Review of minibinder mutations against a Priestia helix-turn-helix transcriptional regulator

The target was a helix-turn-helix transcriptional regulator from Priestia.

Target sequence: MLTSESVKFIRLLTDLTQNELAKKLRVDRSLISRIEAGERTITPALVRRLKEILYLKGWSESDLFLIYEVIKIRKLKHVTRKDGL

Starting binder sequence: SNEGEYDREVISRLVADMTEALEEGSRSGEITAETVESEEELVSIFEAYIRENFDLELQRQYFAAIRGSPFFGKIIRIQAGYVYRQYLAEVAAQ

Predicted starting complex, target first:
């Protein structure tokens, strides 16, 4: 399960720079930078290409779900603090 | 490997318990600027937390999930960095 918020997490887990990831995905580095900054959403086509790369590196669907859950709990903690009382 | 609802529920609970263990470790001083960068130390801290806080069946489920992910060490380290930075920010705001 991959979202725009997942991209930076995955890039760091795979020890890739933004430029290296962009080259693997055949896109401009600026697109990766904008996705990671939350300025652009990742397209379904780009999600599929990223998943193919990860599966070749030995990633499983359960690994992707682990990452999704980490991002989810970070968002819950952020919302909770913003809401205060 | 089974990708059914049971696996997802275990992983969801695991991530929540892992995050709490990291928060407790940060507040207690068990996690420091040095240990927060060590995958081995972080996994060890969480494994001890699992043994101390859950029954044997849940321990079995959690250890199976950890062993089933060759990337778990990297995942806990990235989450620990986040949690530790949030802790430092909270302390600085006091």
């Amino acid at each position: 399960m991959l979202t725009s918020e997942s991209v930076k997490f995955i890039r760091l887990l795979t020890d890739l720079t933004q430029n290296e990831l962009a080259k693997k995905l055949r896109v401009d580095r600026s697109l990766i930078s904008r996705i990671e900054a939350g300025e652009r959403t990742i397209t379904p086509a780009l999600v599929r290409r990223l998943k193919e790369i990860l599966y070749l590196k030995g990633w499983s669907e359960s690994d992707l779900f682990l990452i999704y859950e980490v991002i989810k709990i970070r968002k819950l903690k952020h919302v909770t603090r913003k809401d205060g009382l | 490997s089974n990708e059914g609802e049971y696996d997802r529920e275990v992983i969801s609970r695991l991530v929540a318990d892992m995050t709490e263990a990291l928060e407790e470790g940060s507040r207690s001083g068990e996690i420091t600027a040095e240990t927060v960068e060590s995958e081995e130390e972080l996994v060890s801290i969480f494994e001890a937390y699992i043994r101390e806080n859950f029954d044997l069946e849940l321990q079995r489920q959690y250890f199976a999930a950890i062993r089933g992910s060759p990337f778990f060490g990297k995942i806990i380290r990235i989450q620990a960095g986040y949690v530790y930075r949030q802790y430092l920010a909270e302390v600085a705001a006091q």

However plausible they seem, the structures and binding effects described here were computed, not measured.

1. L14K replaced a leucine in binder helix 1 that only grazed target L66. The predicted verdict on binding was far worse, and the starting design remained the current lead. The variant could not be placed on the target with confidence. Since the leucine made so little contact, the charged lysine may have disturbed the binder's own hydrophobic packing.

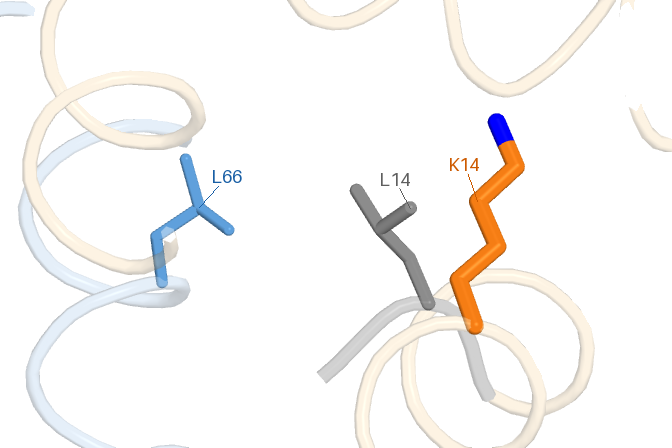
L14K near target L66, with the variant laid onto the earlier pose; close-ups show the old side chain in gray, the new one in orange and target residues in blue. Throughout, dashed lines are the polar contacts of just the one model drawn; only those that persist from model to model count as bonds in the text.

2. T19Y enlarged a helix 1 threonine that rested against target I73 and K77. Carrying it, the binder was predicted to bind much like the current lead, which stayed in place. Tyrosine kept both partners and binder V15 reached target I73, but the salt bridge from binder E23 to target K77 and the backbone hydrogen bond from binder I78 to target R74 disappeared. Gains and losses may have cancelled.

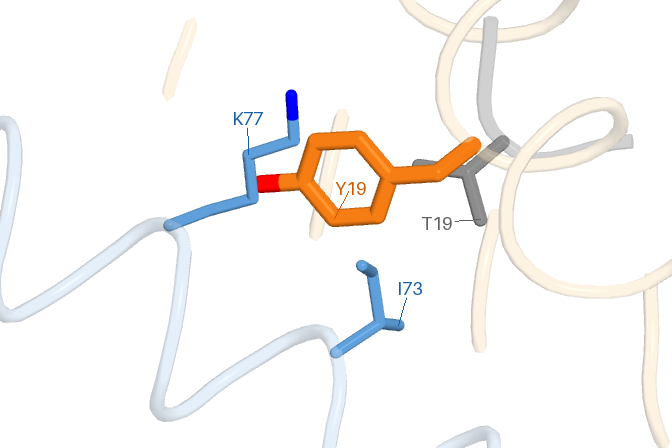
T19Y beside target I73 and K77.

3. Q79I changed a helix 4 glutamine that lay against target V70 and hydrogen-bonded to target R74. In summary, the prediction was a large setback, and the mutation was dropped. No reliable binding pose emerged. Isoleucine's side chain cannot form that hydrogen bond, and its branched shape may also have fitted poorly.

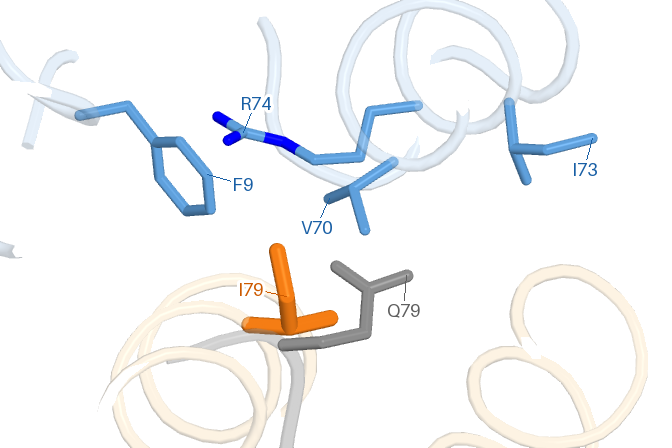
Q79I among target F9, V70, I73 and R74.

4. E3G removed a loop side chain near the binder's N-terminus that touched target E61. The variant showed essentially unchanged predicted binding and was not kept. Glycine made no lasting contact with the target, suggesting that the meeting of two acidic side chains had contributed little.

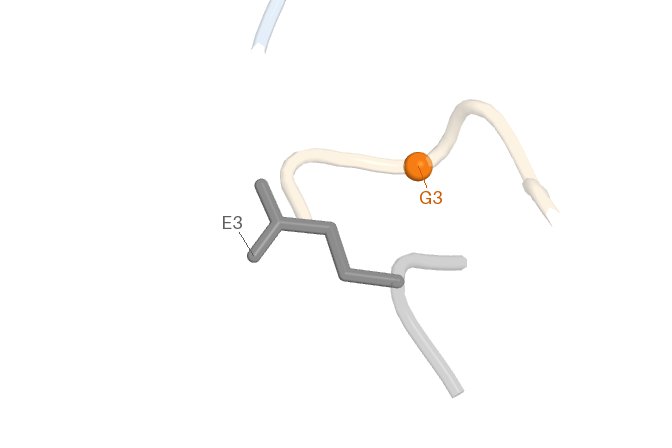
E3G, with the old binder laid onto the new pose and no target residue near enough to draw.

5. E90Q neutralized a helix 4 glutamate that formed a salt bridge with target R81. In its presence, modelled binding appeared unaffected, and the current lead stood. Glutamine found no stable partner on the target. The bridge was probably peripheral, where competition from water leaves a charge pair with little net value.

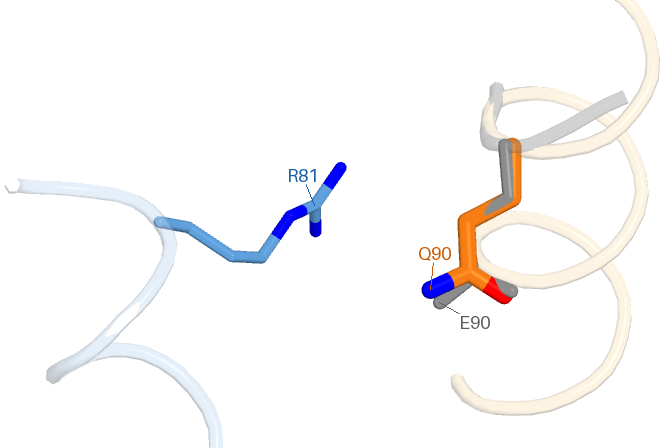
E90Q near target R81.

6. S69N lengthened a binder loop serine that hydrogen-bonded to target D63. With it, predicted binding weakened, so serine stayed. Asparagine hydrogen-bonded to target S62 and the backbone of D63, and pressed against both residues and L66, while binder T19 lost contact with target I73. Despite its extra contacts, the larger side chain may have nudged the binder out of its preferred seating.

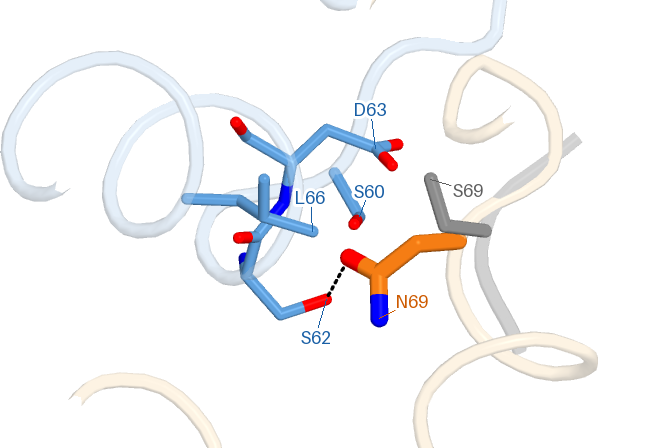
S69N among target S60, S62, D63 and L66.

7. I78A trimmed a helix 4 isoleucine that sat against target F9 and L13, with its backbone hydrogen-bonded to target R74. The computed verdict was improved binding, and this variant became the current lead. Alanine kept the F9 contact and the backbone bond but no longer reached L13. The contacts alone did not explain the gain; relief of crowding or alanine's strong preference for helices could have contributed.

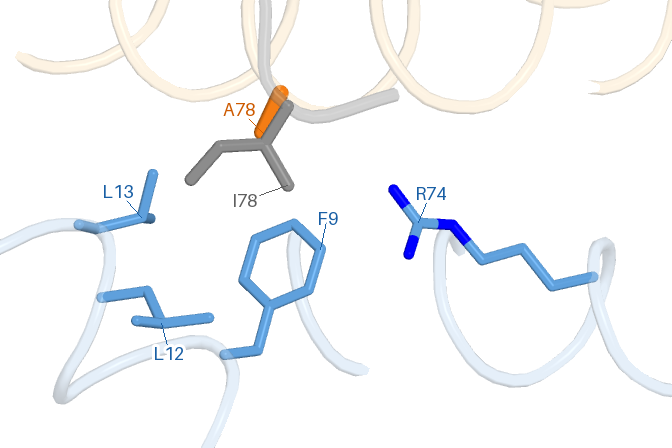
I78A beside target F9, L12, L13 and R74.

8. K74R exchanged a lysine in binder helix 4 that just brushed target L13. Carrying it, the binder was expected to bind more strongly than the current lead, and the mutation was kept alongside I78A. The arginine formed a salt bridge with target D15 and a hydrogen bond to the L13 backbone. Elsewhere, binder V15 met target L66, the backbone of binder G68 bonded to target S60, and binder S69 switched its hydrogen bond from target D63 to S62. The gain could have come from the new bonds, the wider adjustment or simply the removal of lysine.

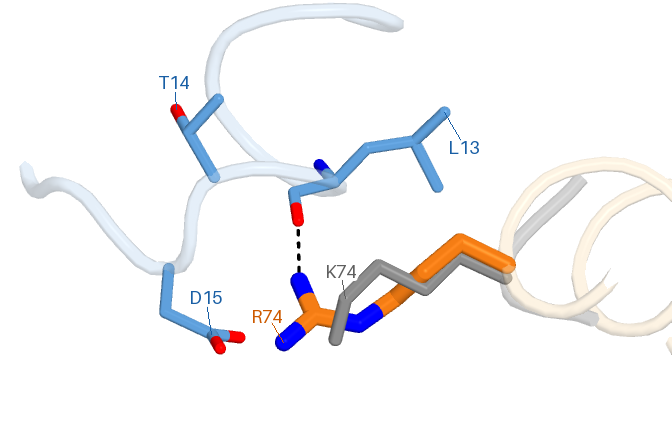
Binder K74R near target L13, T14 and D15.

9. Y6F took the hydroxyl off a binder loop tyrosine that lay across target E61, S62 and F65. The variant showed about the same computed binding and was set aside. Phenylalanine kept those partners, and binder Y82 gained a contact with target H78. The ring apparently supplied the packing without help from the hydroxyl.

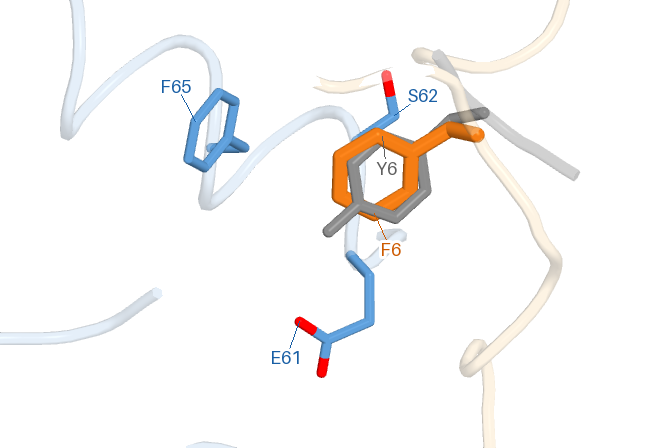
Y6F beside target E61, S62 and F65.

10. P70H replaced a binder loop proline in only faint contact with target G58, S60 and D63. In its presence, modelled binding appeared diminished, and proline was retained. Histidine hydrogen-bonded to the backbone of target G58 and, through its own backbone, to D63, while binder S69 swung from target S62 back to D63. The new bonds may not have repaid the loss of proline's rigidity.

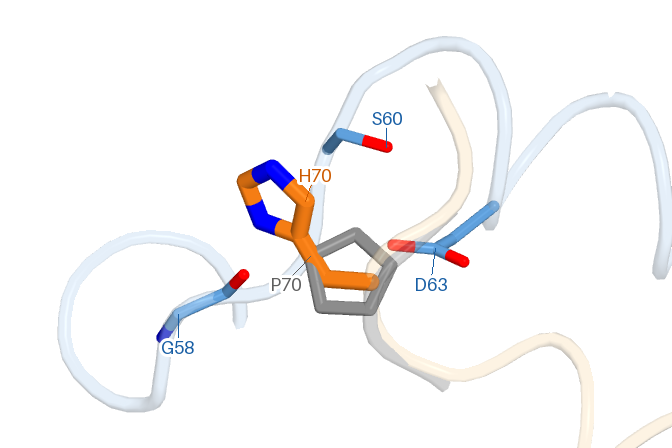
P70H near target G58, S60 and D63.

11. F71Q put a polar residue in place of a binder loop phenylalanine that contacted target G58, W59 and D63 and bonded to D63 through its backbone. With it, predicted binding improved, and the current lead now carried I78A, K74R and F71Q. Glutamine kept all but the G58 contact, and binder R74 settled against target L13. A slimmer, polar side chain may have better suited a site next to acidic D63.

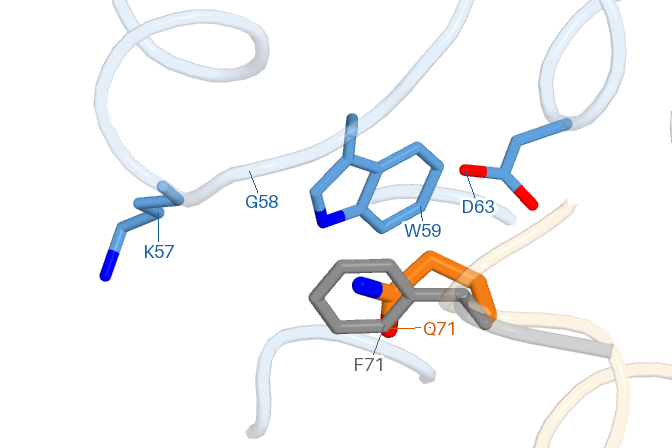
F71Q among target K57, G58, W59 and D63.

12. R74L swapped out the binder's helix 4 arginine, which leaned on target L13, hydrogen-bonded to its backbone and paired with target D15. The predicted verdict was steady binding, and arginine stayed. Leucine lost both polar interactions and only skimmed L13. Those bonds therefore seemed dispensable, at least with F71Q present, which argued against crediting the K74R gain to the salt bridge alone.

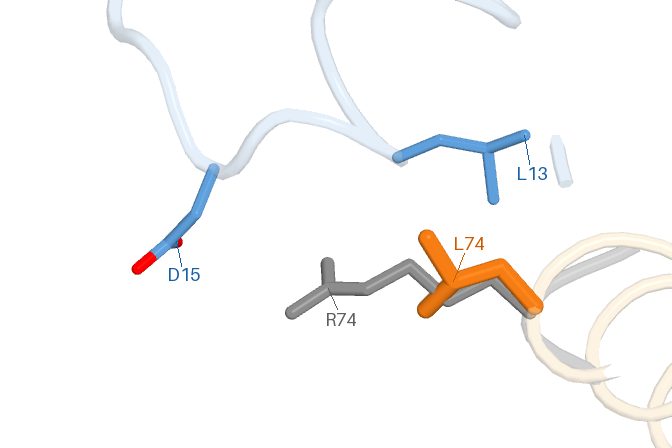
Binder R74L near target L13 and D15.

13. S69A removed the binder loop hydroxyl that now hydrogen-bonded to target S62. Carrying it, the binder was predicted to be little different from the current lead, which kept its serine. Alanine made only glancing contact with target S60, S62, D63 and L66. Taken with S69N, this suggested that small size mattered more here than hydrogen bonding.

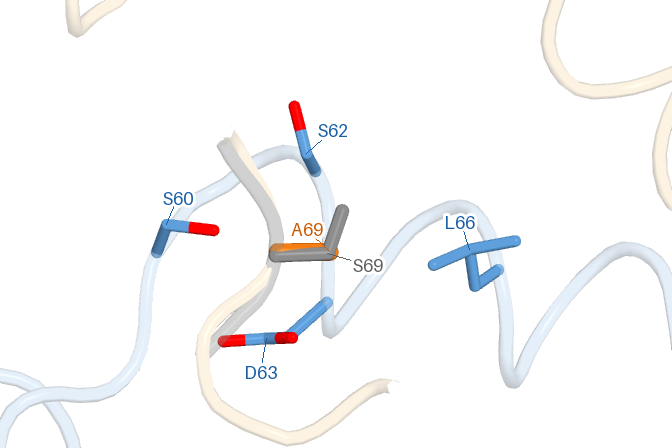
S69A among target S60, S62, D63 and L66.

14. R8K shortened a helix 1 arginine that lay against target F65. The prediction amounted to a neutral change, and it was not adopted. Lysine made the same contact, probably because either side chain could offer the aromatic ring a hydrocarbon stem and a positive charge.

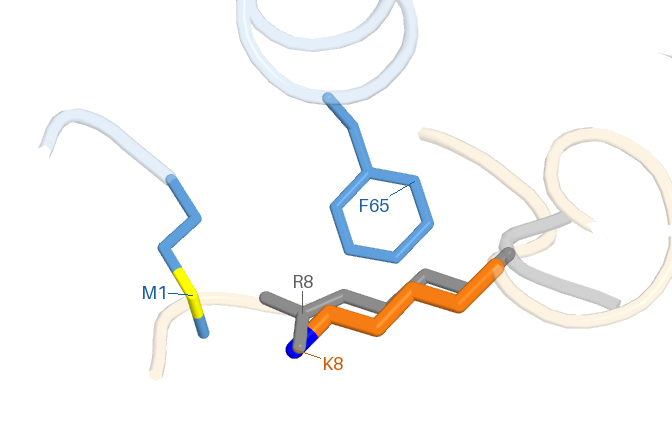
R8K near target M1 and F65.

15. E23L replaced the helix 1 glutamate that formed a salt bridge with target K77. The variant showed no real change in predicted binding and was not carried forward. Leucine had no persistent target contact. As with E90Q, the lost charge pair seemed to have been worth little.

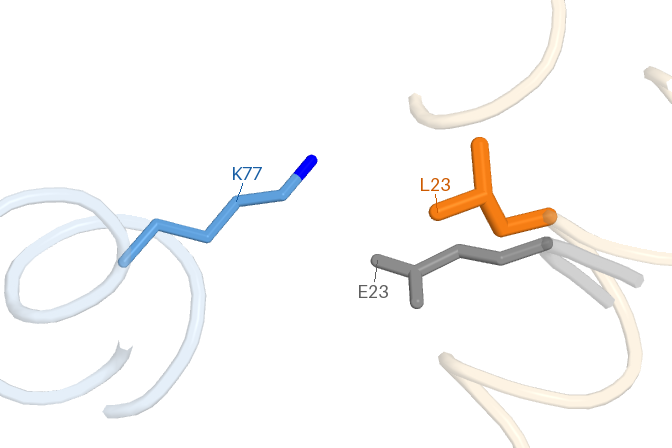
E23L near target K77.

16. T19D introduced a negative charge at the helix 1 threonine touching target I73 and K77. In its presence, computed binding appeared unaffected, and threonine remained. Aspartate kept the I73 contact and formed a salt bridge with K77, while binder Y82 reached target H78. The cost of stripping water from the aspartate may have offset the bridge; together with T19Y, the result pointed to a tolerant position.

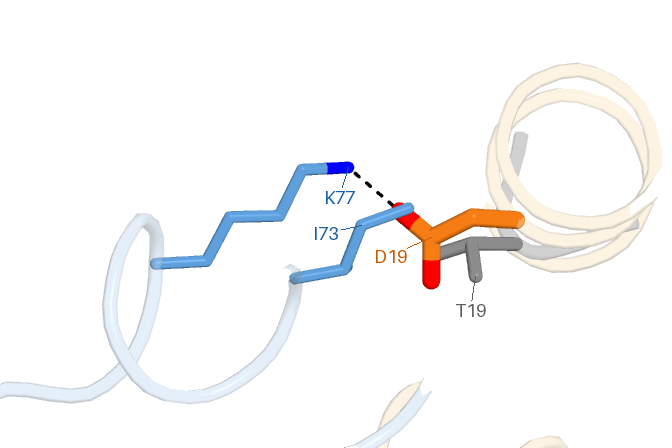
T19D beside target I73 and K77.

The best design combined I78A, K74R and F71Q. It was predicted to bind far better than the starting design, and its interface was modelled with confidence.

Final binder sequence: SNEGEYDREVISRLVADMTEALEEGSRSGEITAETVESEEELVSIFEAYIRENFDLELQRQYFAAIRGSPQFGRIIRAQAGYVYRQYLAEVAAQ

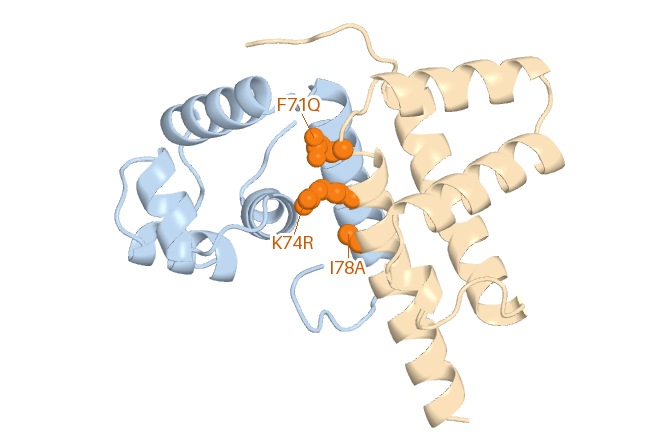
The final complex, with the target in pale blue, the binder in pale orange and the side chains changed by F71Q, K74R and I78A as orange spheres.

The predictions favored a binder that covered the target's hydrophobic helical surface with helices 1 and 4. Binder I11, V15 and I75 together lay over target F65, L66, I67 and V70, while binder S12 hydrogen-bonded to target E69 and binder Y82 rested on target R74 and V79. These positions were never mutated, so their importance was inferred from contacts alone. The clearest preferences were for keeping binder L14, probably as structural support, and Q79, the hydrogen-bond partner of target R74.

Elsewhere on the binder, the predictions favored alanine over isoleucine at 78, glutamine over phenylalanine at 71, a small residue at 69 and proline at 70. At binder position 74 they preferred arginine to lysine, although leucine later did about as well as arginine. Positions 3, 6, 8, 19, 23 and 90 tolerated the replacements tried, and adding or removing a salt bridge to target K77 or R81 made little predicted difference. The choices to avoid were lysine at 14, isoleucine at 79, asparagine at 69 and histidine at 70. The last two added hydrogen bonds yet weakened predicted binding, suggesting that fit in this loop counted for more than extra contacts.